# Designing a minibinder against an AsnC family regulator

The target was an AsnC family transcriptional regulator from *Pseudorhodoferax soli*. The binding site comprised the edge of a β-strand, a neighbouring helical surface and the loops around them.

Target sequence: MDEVDRKILSIVQDNGRLTNAELAERVSLSASPCWKRLRRLETTGVIRGYQAVLDRQLMGFGVMAFVNISLTDHGERTCRQFEAAITTMPEVVSCHNTTGQHDYLLHVIAADFNTYSMLVLNRLRALPGVKEILSSLSMRELKHSSKLPFATRR

Starting minibinder, 63 residues: MDLMAHLKIDDDDEDAEEEFKELMREAQEAQDEYQSGGIDEDEYYRIMLRLKREHERRRRRRR

Predicted starting complex, target first:
């Protein structure tokens, strides 16, 4: 990966809807070599895909929470069952097996607090092996970025 | 900054569940008032911060 590739990635990470001509101009290439570089970054998996970034509040998801979960049993079967169940829950937008006092950290999105309450009490608490749930509501989102902070030289 | 609720499943703590439900009900009331325009964003945040402090104080007393 050279500096031209890194510049392409920086620009595309900001705006994935640029035309090939617009992108080529910004990186000082003609259309064909620019397209070939972009295609290579896609096929090699450096670019994993393109997605719209939606506004959570405008979409009606007024609750964001971070949930720490501890399991009583760290056996392979219990962990697999827990993880499989989490994968089926669209309200859980990320899940990490973490170091520290708790086993998992979940990022949860819900429409409102009533819905979130039912998710915690009826679904998360019922998952296999759950011993303890620590629910932390986000009161104000101060910063969010999915961009990678890689360096570009020019 | 967060509004924290702690549930321990193996303790069968009915008081913790009821306190969680009450916290969610109170938070929902504040959100409804904000969405209706009855309070602004700063007042919504101050209410949520007050709920956090009250919930933490109730939790300490229960223990």
């Amino acid at each position: 990966m050279d500096e031209v590739d890194r510049k392409i990635l920086s620009i595309v990470q900001d705006n994935g809807r640029l035309t090939n001509a617009e992108l080529a101009e910004r990186v000082s290439l003609s259309a064909s070599p620019c397209w070939k570089r972009l295609r290579r970054l896609e096929t090699t998996g450096v670019i994993r895909g393109y997605q719209a970034v939606l506004d959570r509040q405008l979409m009606g998801f007024g609750v964001m929470a971070f949930v720490n979960i501890s399991l009583t049993d760290h056996g392979e079967r219990t962990c697999r069952q827990f993880e499989a169940a989490i994968t089926t829950m669209p309200e859980v937008v990320s899940c990490h097996n973490t170091t520290g006092q708790h086993d998992y950290l979940l990022h949860v999105i819900a429409a409102d607090f009533n819905t979130y309450s039912m998710l915690v009490l009826n679904r998360l608490r019922a998952l296999p092996g759950v011993k303890e749930i620590l629910s932390s509501l986000s009161m104000r989102e101060l910063k969010h970025s999915s961009k990678l902070p890689f360096a570009t030289r020019r | 900054m967060d509004l924290m609720a702690h549930l321990k499943i193996d303790d069968d703590d009915e008081d913790a569940e009821e306190e969680f439900k009450e916290l969610m009900r109170e938070a929902q009331e504040a959100q409804d008032e904000y969405q209706s325009g009855g309070i602004d964003e700063d007042e919504y945040y101050r209410i949520m911060l007050r709920l956090k402090r009250e919930h933490e104080r109730r939790r300490r007393r229960r223990r």

All structures and changes in binding were computed, not measured.

In the starting model, the binder's N-terminal strand paired with the target strand through backbone hydrogen bonds to Ile133, Ser135 and Leu137. The binder's first helix lay across the target surface running from Phe113 to Arg125, and its second helix met target Met139. Each candidate was made from the running best and compared with it. Substitutions always refer to the binder.

## The strand edge and the first helix

The first candidate combined D2M, E17I and A27L, and was predicted to stabilize the complex. Binder Asp2 had hydrogen-bonded to target Ser136; methionine gave up that bond but stayed against the serine and reached target Phe66. Binder Glu17 had formed a salt bridge with target Arg125, whereas isoleucine only grazed Arg125 and Leu121. Binder Leu27 offered target Phe113 a larger side chain than alanine had. Added nonpolar contact plausibly outweighed the lost polar bonds, although no single substitution could be credited. All three were carried forward.

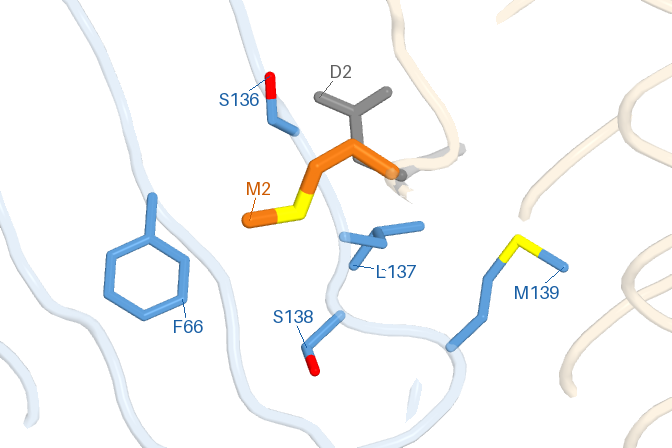
D2M beside target Phe66, Ser136 and Ser138, with the old side chain in gray, the new one in orange and target residues in blue. Throughout, dashed lines are the polar contacts of just the one model drawn; the text follows the consensus of the predictions, so the two can differ.

H6E, F20Y and Q28E together came out far behind in the prediction. Binder His6 had hydrogen-bonded to target Glu132, and its replacement set like charges side by side. Binder Glu28 did the same near target Asp112 and lost the bond to the Asn114 backbone. Binder Tyr20 gained a hydrogen bond to target Ser135 but no longer lay against Tyr116 or Ser117. Charge repulsion was a likely contributor, though it could not be separated from the altered packing.

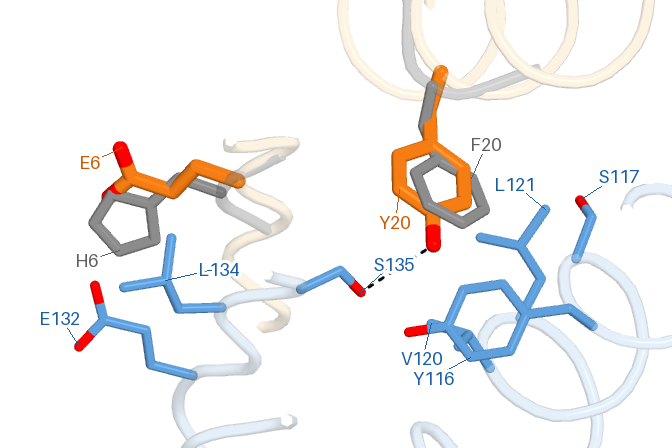
F20Y and H6E, with target Tyr116, Val120, Leu121, Glu132 and Ser135.

Q31R alone was disfavored by the calculation. Binder Gln31 had bonded to the backbone of target Ala111 while resting against Asp112 and Phe113. Arginine kept the contact with Phe113 and reached target Gly62, but left Ala111 and Asp112. Despite the nearby acid, it formed no salt bridge.

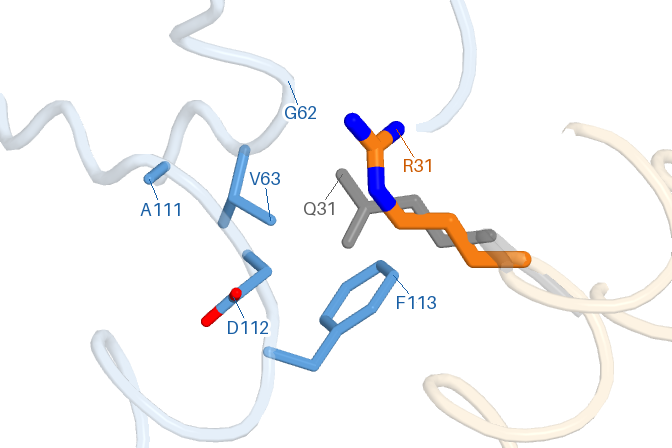
Q31R among target Gly62, Ala111, Asp112 and Phe113.

A candidate bearing K8R, K21Y and Y44R scored below the running best. Binder Arg8 met target Glu132 more loosely than lysine had, and binder Tyr21 simply took over the contact with target Leu121. Position 44 remained peripheral. Elsewhere, binder Gln28 and Gln31 lost their bonds to the backbones of target Asn114 and Ala111, respectively, so the cost may have been partly indirect.

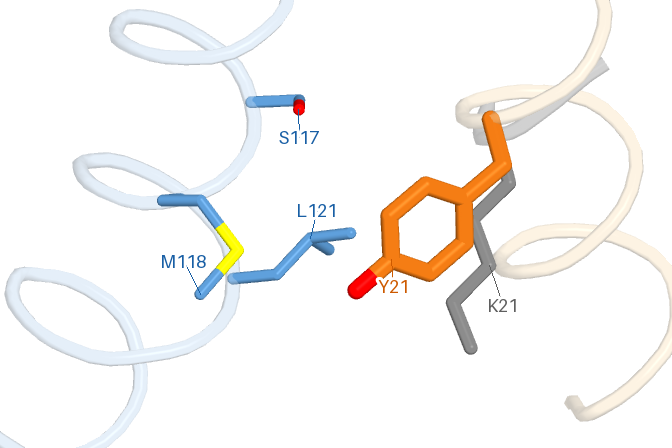
K21Y near target Ser117, Met118 and Leu121.

## The flanking loops and the central surface

Y45W, in the second helix, was predicted to destabilize the complex. Tryptophan lay against target Met139 and Arg140 just as tyrosine had, so the larger ring found no new partner. Binder Gln31 meanwhile lost its hold on target Ala111 and Asp112, suggesting that the extra bulk disturbed the seating of the helices.

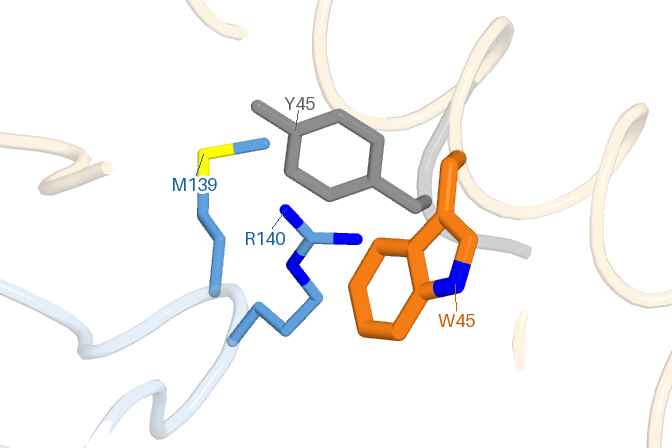
Y45W beside target Met139 and Arg140.

I9N, in the loop after the binder's strand, came out about level in the prediction and was not retained. Isoleucine had nestled against target Arg125, Val130 and Lys131. Asparagine preserved the main-chain bond to Lys131 and added hydrogen bonds to Arg125 and to the backbones of Arg125 and Val130. Polar bonding apparently compensated for the packing that was lost.

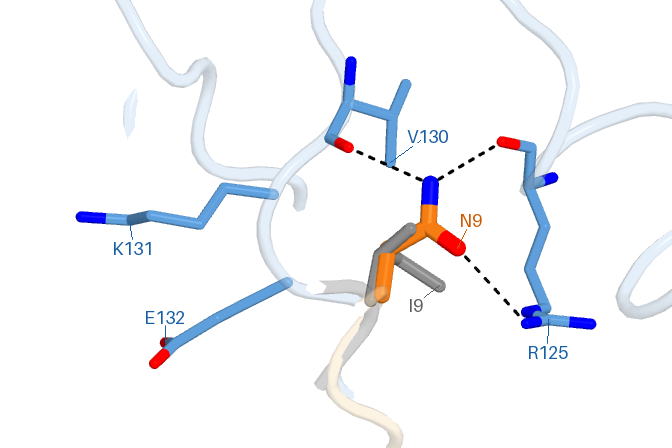
I9N with target Arg125, Val130 and Lys131.

With F20L, the design scored far below the running best. The ring of binder Phe20 had spanned target Tyr116, Ser117, Val120 and Leu121, of which leucine reached only Leu121. Strand pairing also frayed, as binder Leu3 lost its backbone bond to target Leu137. Hydrophobicity alone therefore seemed insufficient: this surface appeared to suit the broad coverage of phenylalanine, which tyrosine had also failed to reproduce fully.

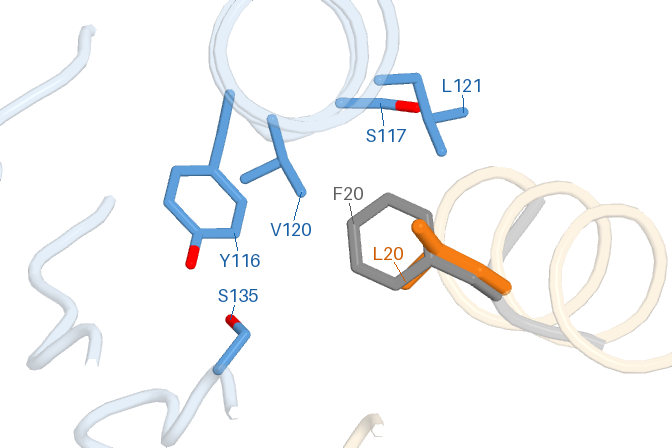
F20L facing target Tyr116, Ser117, Val120 and Leu121.

A5T, within the binder's strand, was favored by the calculation and joined the running best. Alanine and threonine made the same backbone hydrogen bond to target Ser135, so the contacts did not explain the gain. One possibility is that threonine, whose β-branched side chain suits extended conformations, helped hold the strand in shape for pairing.

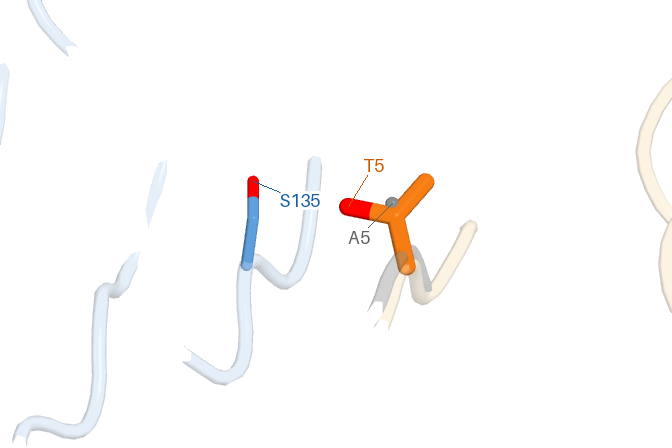
A5T opposite target Ser135.

Y45W was then tried on the design containing Thr5, and came out behind in the prediction. The ring again retained target Met139 and Arg140, and binder Gln31 again lost target Ala111 and Asp112. Binder Met2 also parted from target Ser138. Agreement across the two backgrounds strengthened the inference that tyrosine fitted this position better.

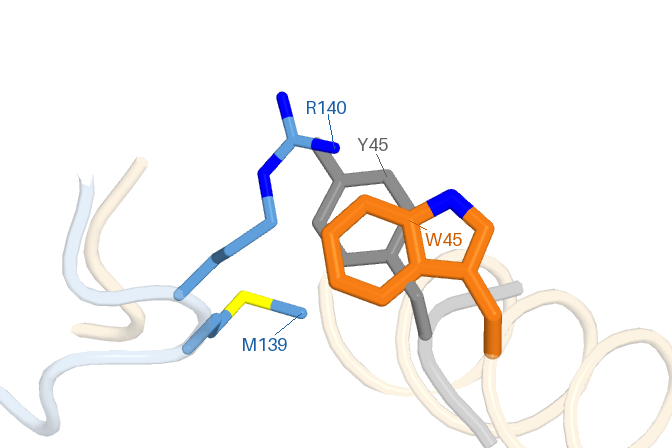
Y45W in the Thr5 background, with target Met139 and Arg140.

The combination of I9L, Y44R and M48Q was strongly disfavored by the calculation. Binder Leu9 kept the contacts of isoleucine, and binder Arg44 gained a bond to the backbone of target Met139. Binder Gln48, however, only brushed Met139, against which methionine had packed. The bonds from binder Gln28 to target Asn114 and from binder Gln31 to target Ala111 disappeared, as in the earlier candidate containing Y44R, but that substitution was not tested alone.

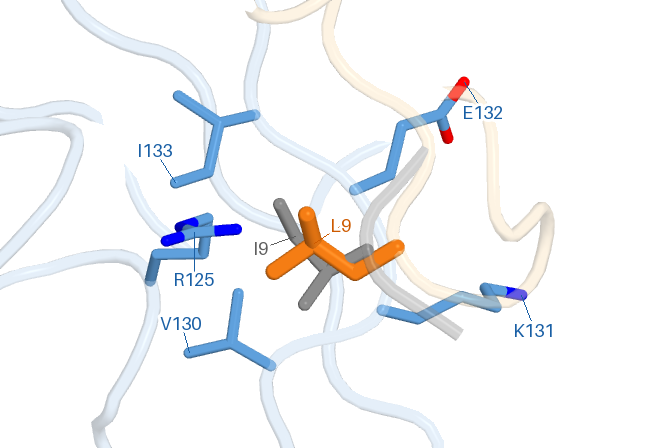
I9L near target Arg125, Val130, Lys131 and Ile133.

L27Y, Y45N and M48L were jointly predicted to destabilize the complex severely. Binder Tyr27 stayed on target Phe113 and extended to Leu137, but neither Asn45 nor Leu48 of the binder maintained contact with the target. Their predecessors had both covered target Met139, so uncovering this nonpolar side chain probably contributed to the decline.

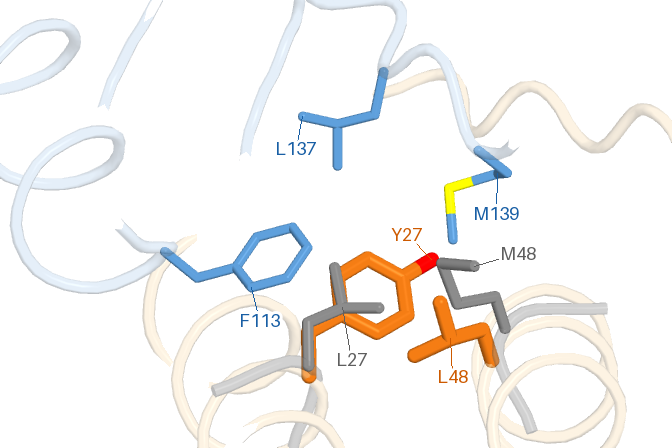
L27Y and M48L around target Phe113, Leu137 and Met139.

The next candidate, with I9F, F20Y and L49F, fell far behind in the prediction. Binder Phe9 kept its backbone bond to target Lys131 but exchanged packing against that residue for Ile133. Binder Tyr20 again missed target Tyr116, and binder Phe49 made only glancing contact with target Met139, where leucine had sat closely. Larger side chains may have fitted these surfaces poorly, though their individual effects were unresolved.

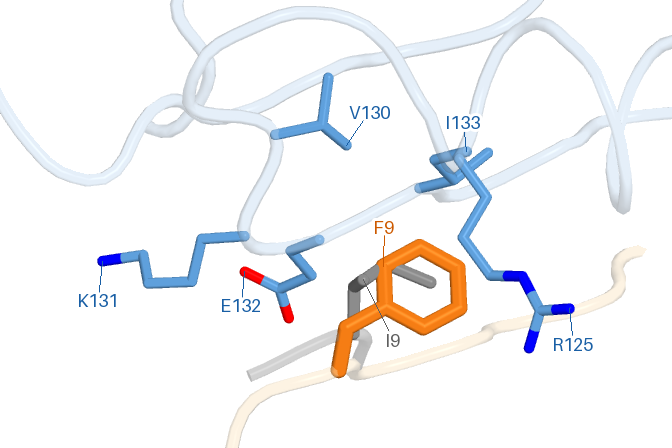
I9F beside target Arg125, Val130, Lys131 and Ile133.

## The surface around target Phe113 and the paired strand

K8A, K21S and L27E together scored far below the running best. The shortened side chains at binder positions 8 and 21 scarcely reached the target, weakening the contact with its Leu121. Binder Glu27 placed a carboxylate against target Phe113, presumably a poor match for a nonpolar ring. Strand pairing changed as well: binder Leu3 lost its backbone bond to target Leu137, while binder Ile9 acquired one to target Ile133.

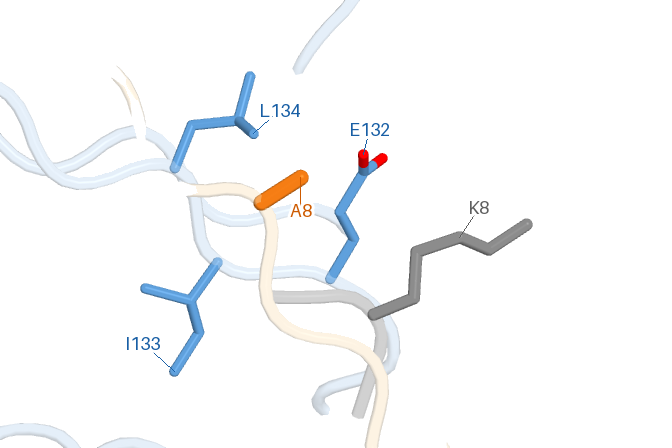
K8A near target Glu132, Ile133 and Leu134, with the old binder superimposed on the new pose.

Q31R, revisited in the Thr5 background, was predicted to destabilize the complex. This time arginine preserved the bond to the target Ala111 backbone, so loss of that bond could not explain both results. What the two arginine candidates shared was lost packing against target Asp112, which made this the more consistent explanation.

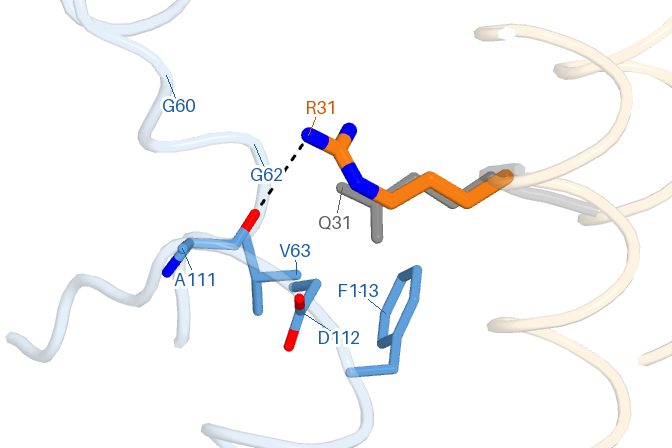
Q31R in the Thr5 background, with target Gly62, Ala111, Asp112 and Phe113.

L27I was heavily disfavored by the calculation. Both isomers touched target Phe113, but with isoleucine the adjacent binder Gln28 lost its contact with target Asp112 and its bond to the Asn114 backbone. Isoleucine branches closer to the main chain and is less suited to helices, so it may have displaced its neighbour. Even a substitution that conserved size and hydrophobicity could thus carry a large predicted cost.

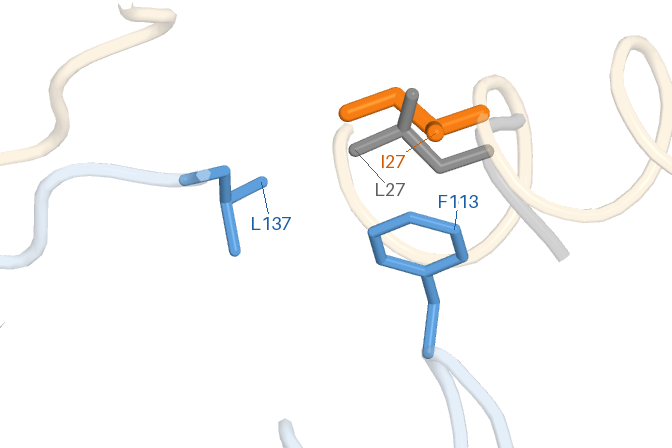
L27I next to target Phe113 and Leu137.

Y34D came out far behind in the prediction. Neither residue at binder position 34 had a persistent target contact, yet the pose shifted. Binder Met2 left target Phe66, Ser136 and Ser138, while binder Ile39 and Tyr44 settled against target Phe113 and Met139, respectively. The tyrosine may have supported the binder's own fold, a role that aspartate, short, charged and a poor helix former, would struggle to fill.

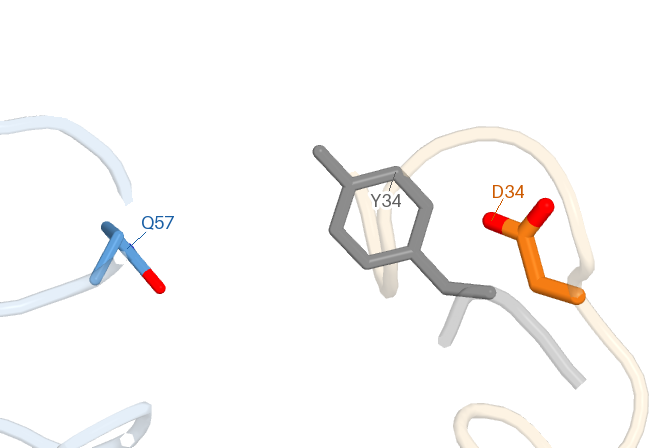
Y34D shown with target Gln57.

The Q28Y candidate scored below the running best. The amide of binder Gln28 had hydrogen-bonded to the backbones of target Phe113 and Asn114. Tyrosine remained against target Asp112 and Asn114 but made neither bond. Binder Gln31 picked up a bond to the Phe113 backbone, apparently without making up the difference.

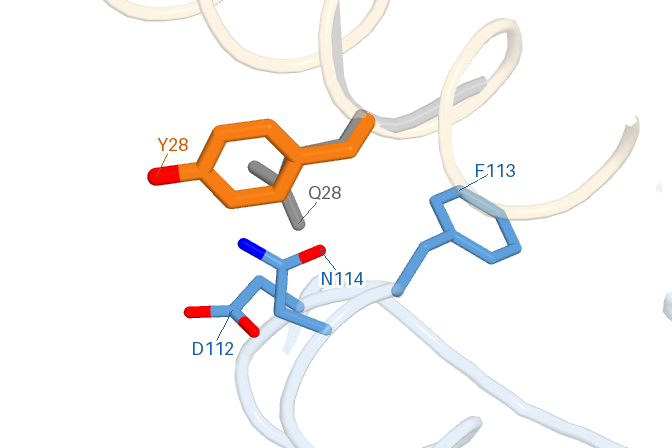
Q28Y beside target Asp112, Phe113 and Asn114.

M4K, Q31Y and M48Q left the predicted stability essentially unchanged and were not adopted. Binder Lys4 kept target Ser136 but lost Leu134, and binder His6 disengaged from target Glu132. Binder Tyr31 lacked the bond to target Ala111 but lay across Gly62, Asp112 and Phe113, while binder Gln48 stayed against target Met139. The result was consistent with a role for packing on Asp112, although gains and losses may have cancelled.

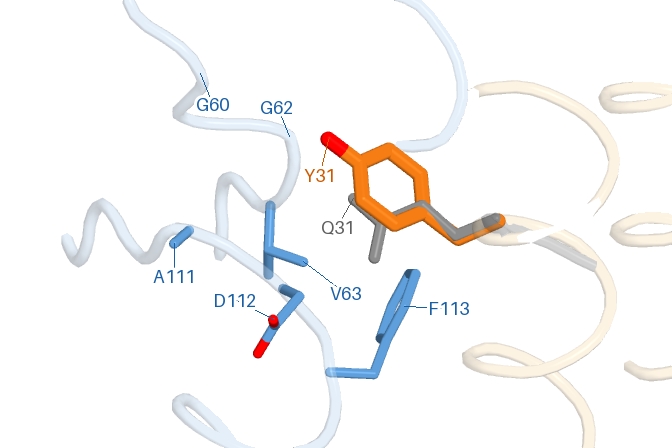
Q31Y among target Gly62, Ala111, Asp112 and Phe113.

Together, L7M, Q28M and Y34W were predicted to destabilize the complex greatly. Binder Met7 retained the backbone bond to target Ile133 and added packing against Leu121, Arg125 and Ile133, whereas binder Trp34 merely skimmed target Gln57. Binder Met28 kept the neighbours of glutamine but could not supply its hydrogen bonds, and binder Gln31 lost its bond to target Ala111. These polar losses offered one explanation, though the changes at positions 7 and 34 may also have mattered.

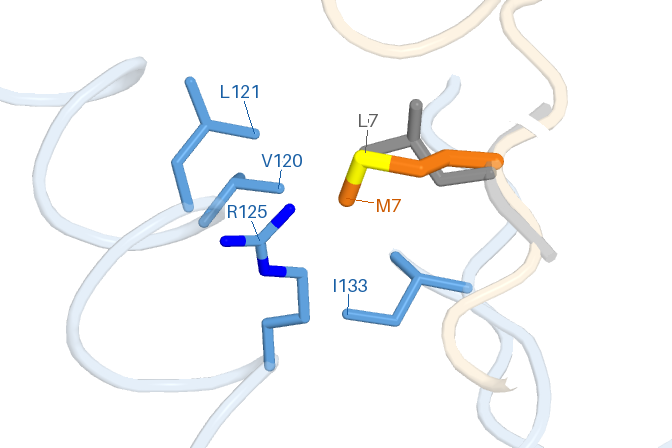
L7M with target Val120, Leu121, Arg125 and Ile133.

## The interface as a whole

The best design overall carried D2M, A5T, E17I and A27L. It came out far ahead of the starting design in the prediction, and its interface was modelled with confidence.

Final sequence: MMLMTHLKIDDDDEDAIEEFKELMRELQEAQDEYQSGGIDEDEYYRIMLRLKREHERRRRRRR

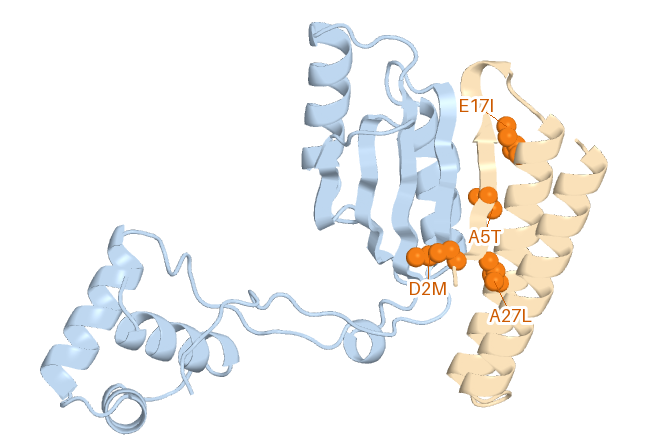
The final complex, with the target in pale blue, the binder in pale orange and the side chains introduced by D2M, A5T, E17I and A27L as orange spheres.

The predictions favored a binder that paired its backbone with the target edge from Lys131 to Leu137, with threonine at binder position 5. On the first helix, they favored phenylalanine at position 20 across target Tyr116 to Leu121, and leucine at position 27 beside binder Met24 on target Phe113. Glutamine suited position 28, where it bonded to the target backbone, and position 31, where contact with target Asp112 appeared useful. Binder Tyr45, Met48, Leu49 and Lys52 covered target Met139. Binder Met2 and Ile17 were favored only as part of a group, while position 9 accepted either isoleucine or asparagine.

The calculations argued against leucine at binder position 20, isoleucine at 27, tyrosine at 28, arginine at 31 and tryptophan at 45, and against aspartate at 34 even though that position lay outside the contact surface. With less certainty, because the evidence came from combined substitutions, they also disfavored acidic side chains facing target Asp112, Phe113 or Glu132, and shorter side chains that left target Met139 uncovered.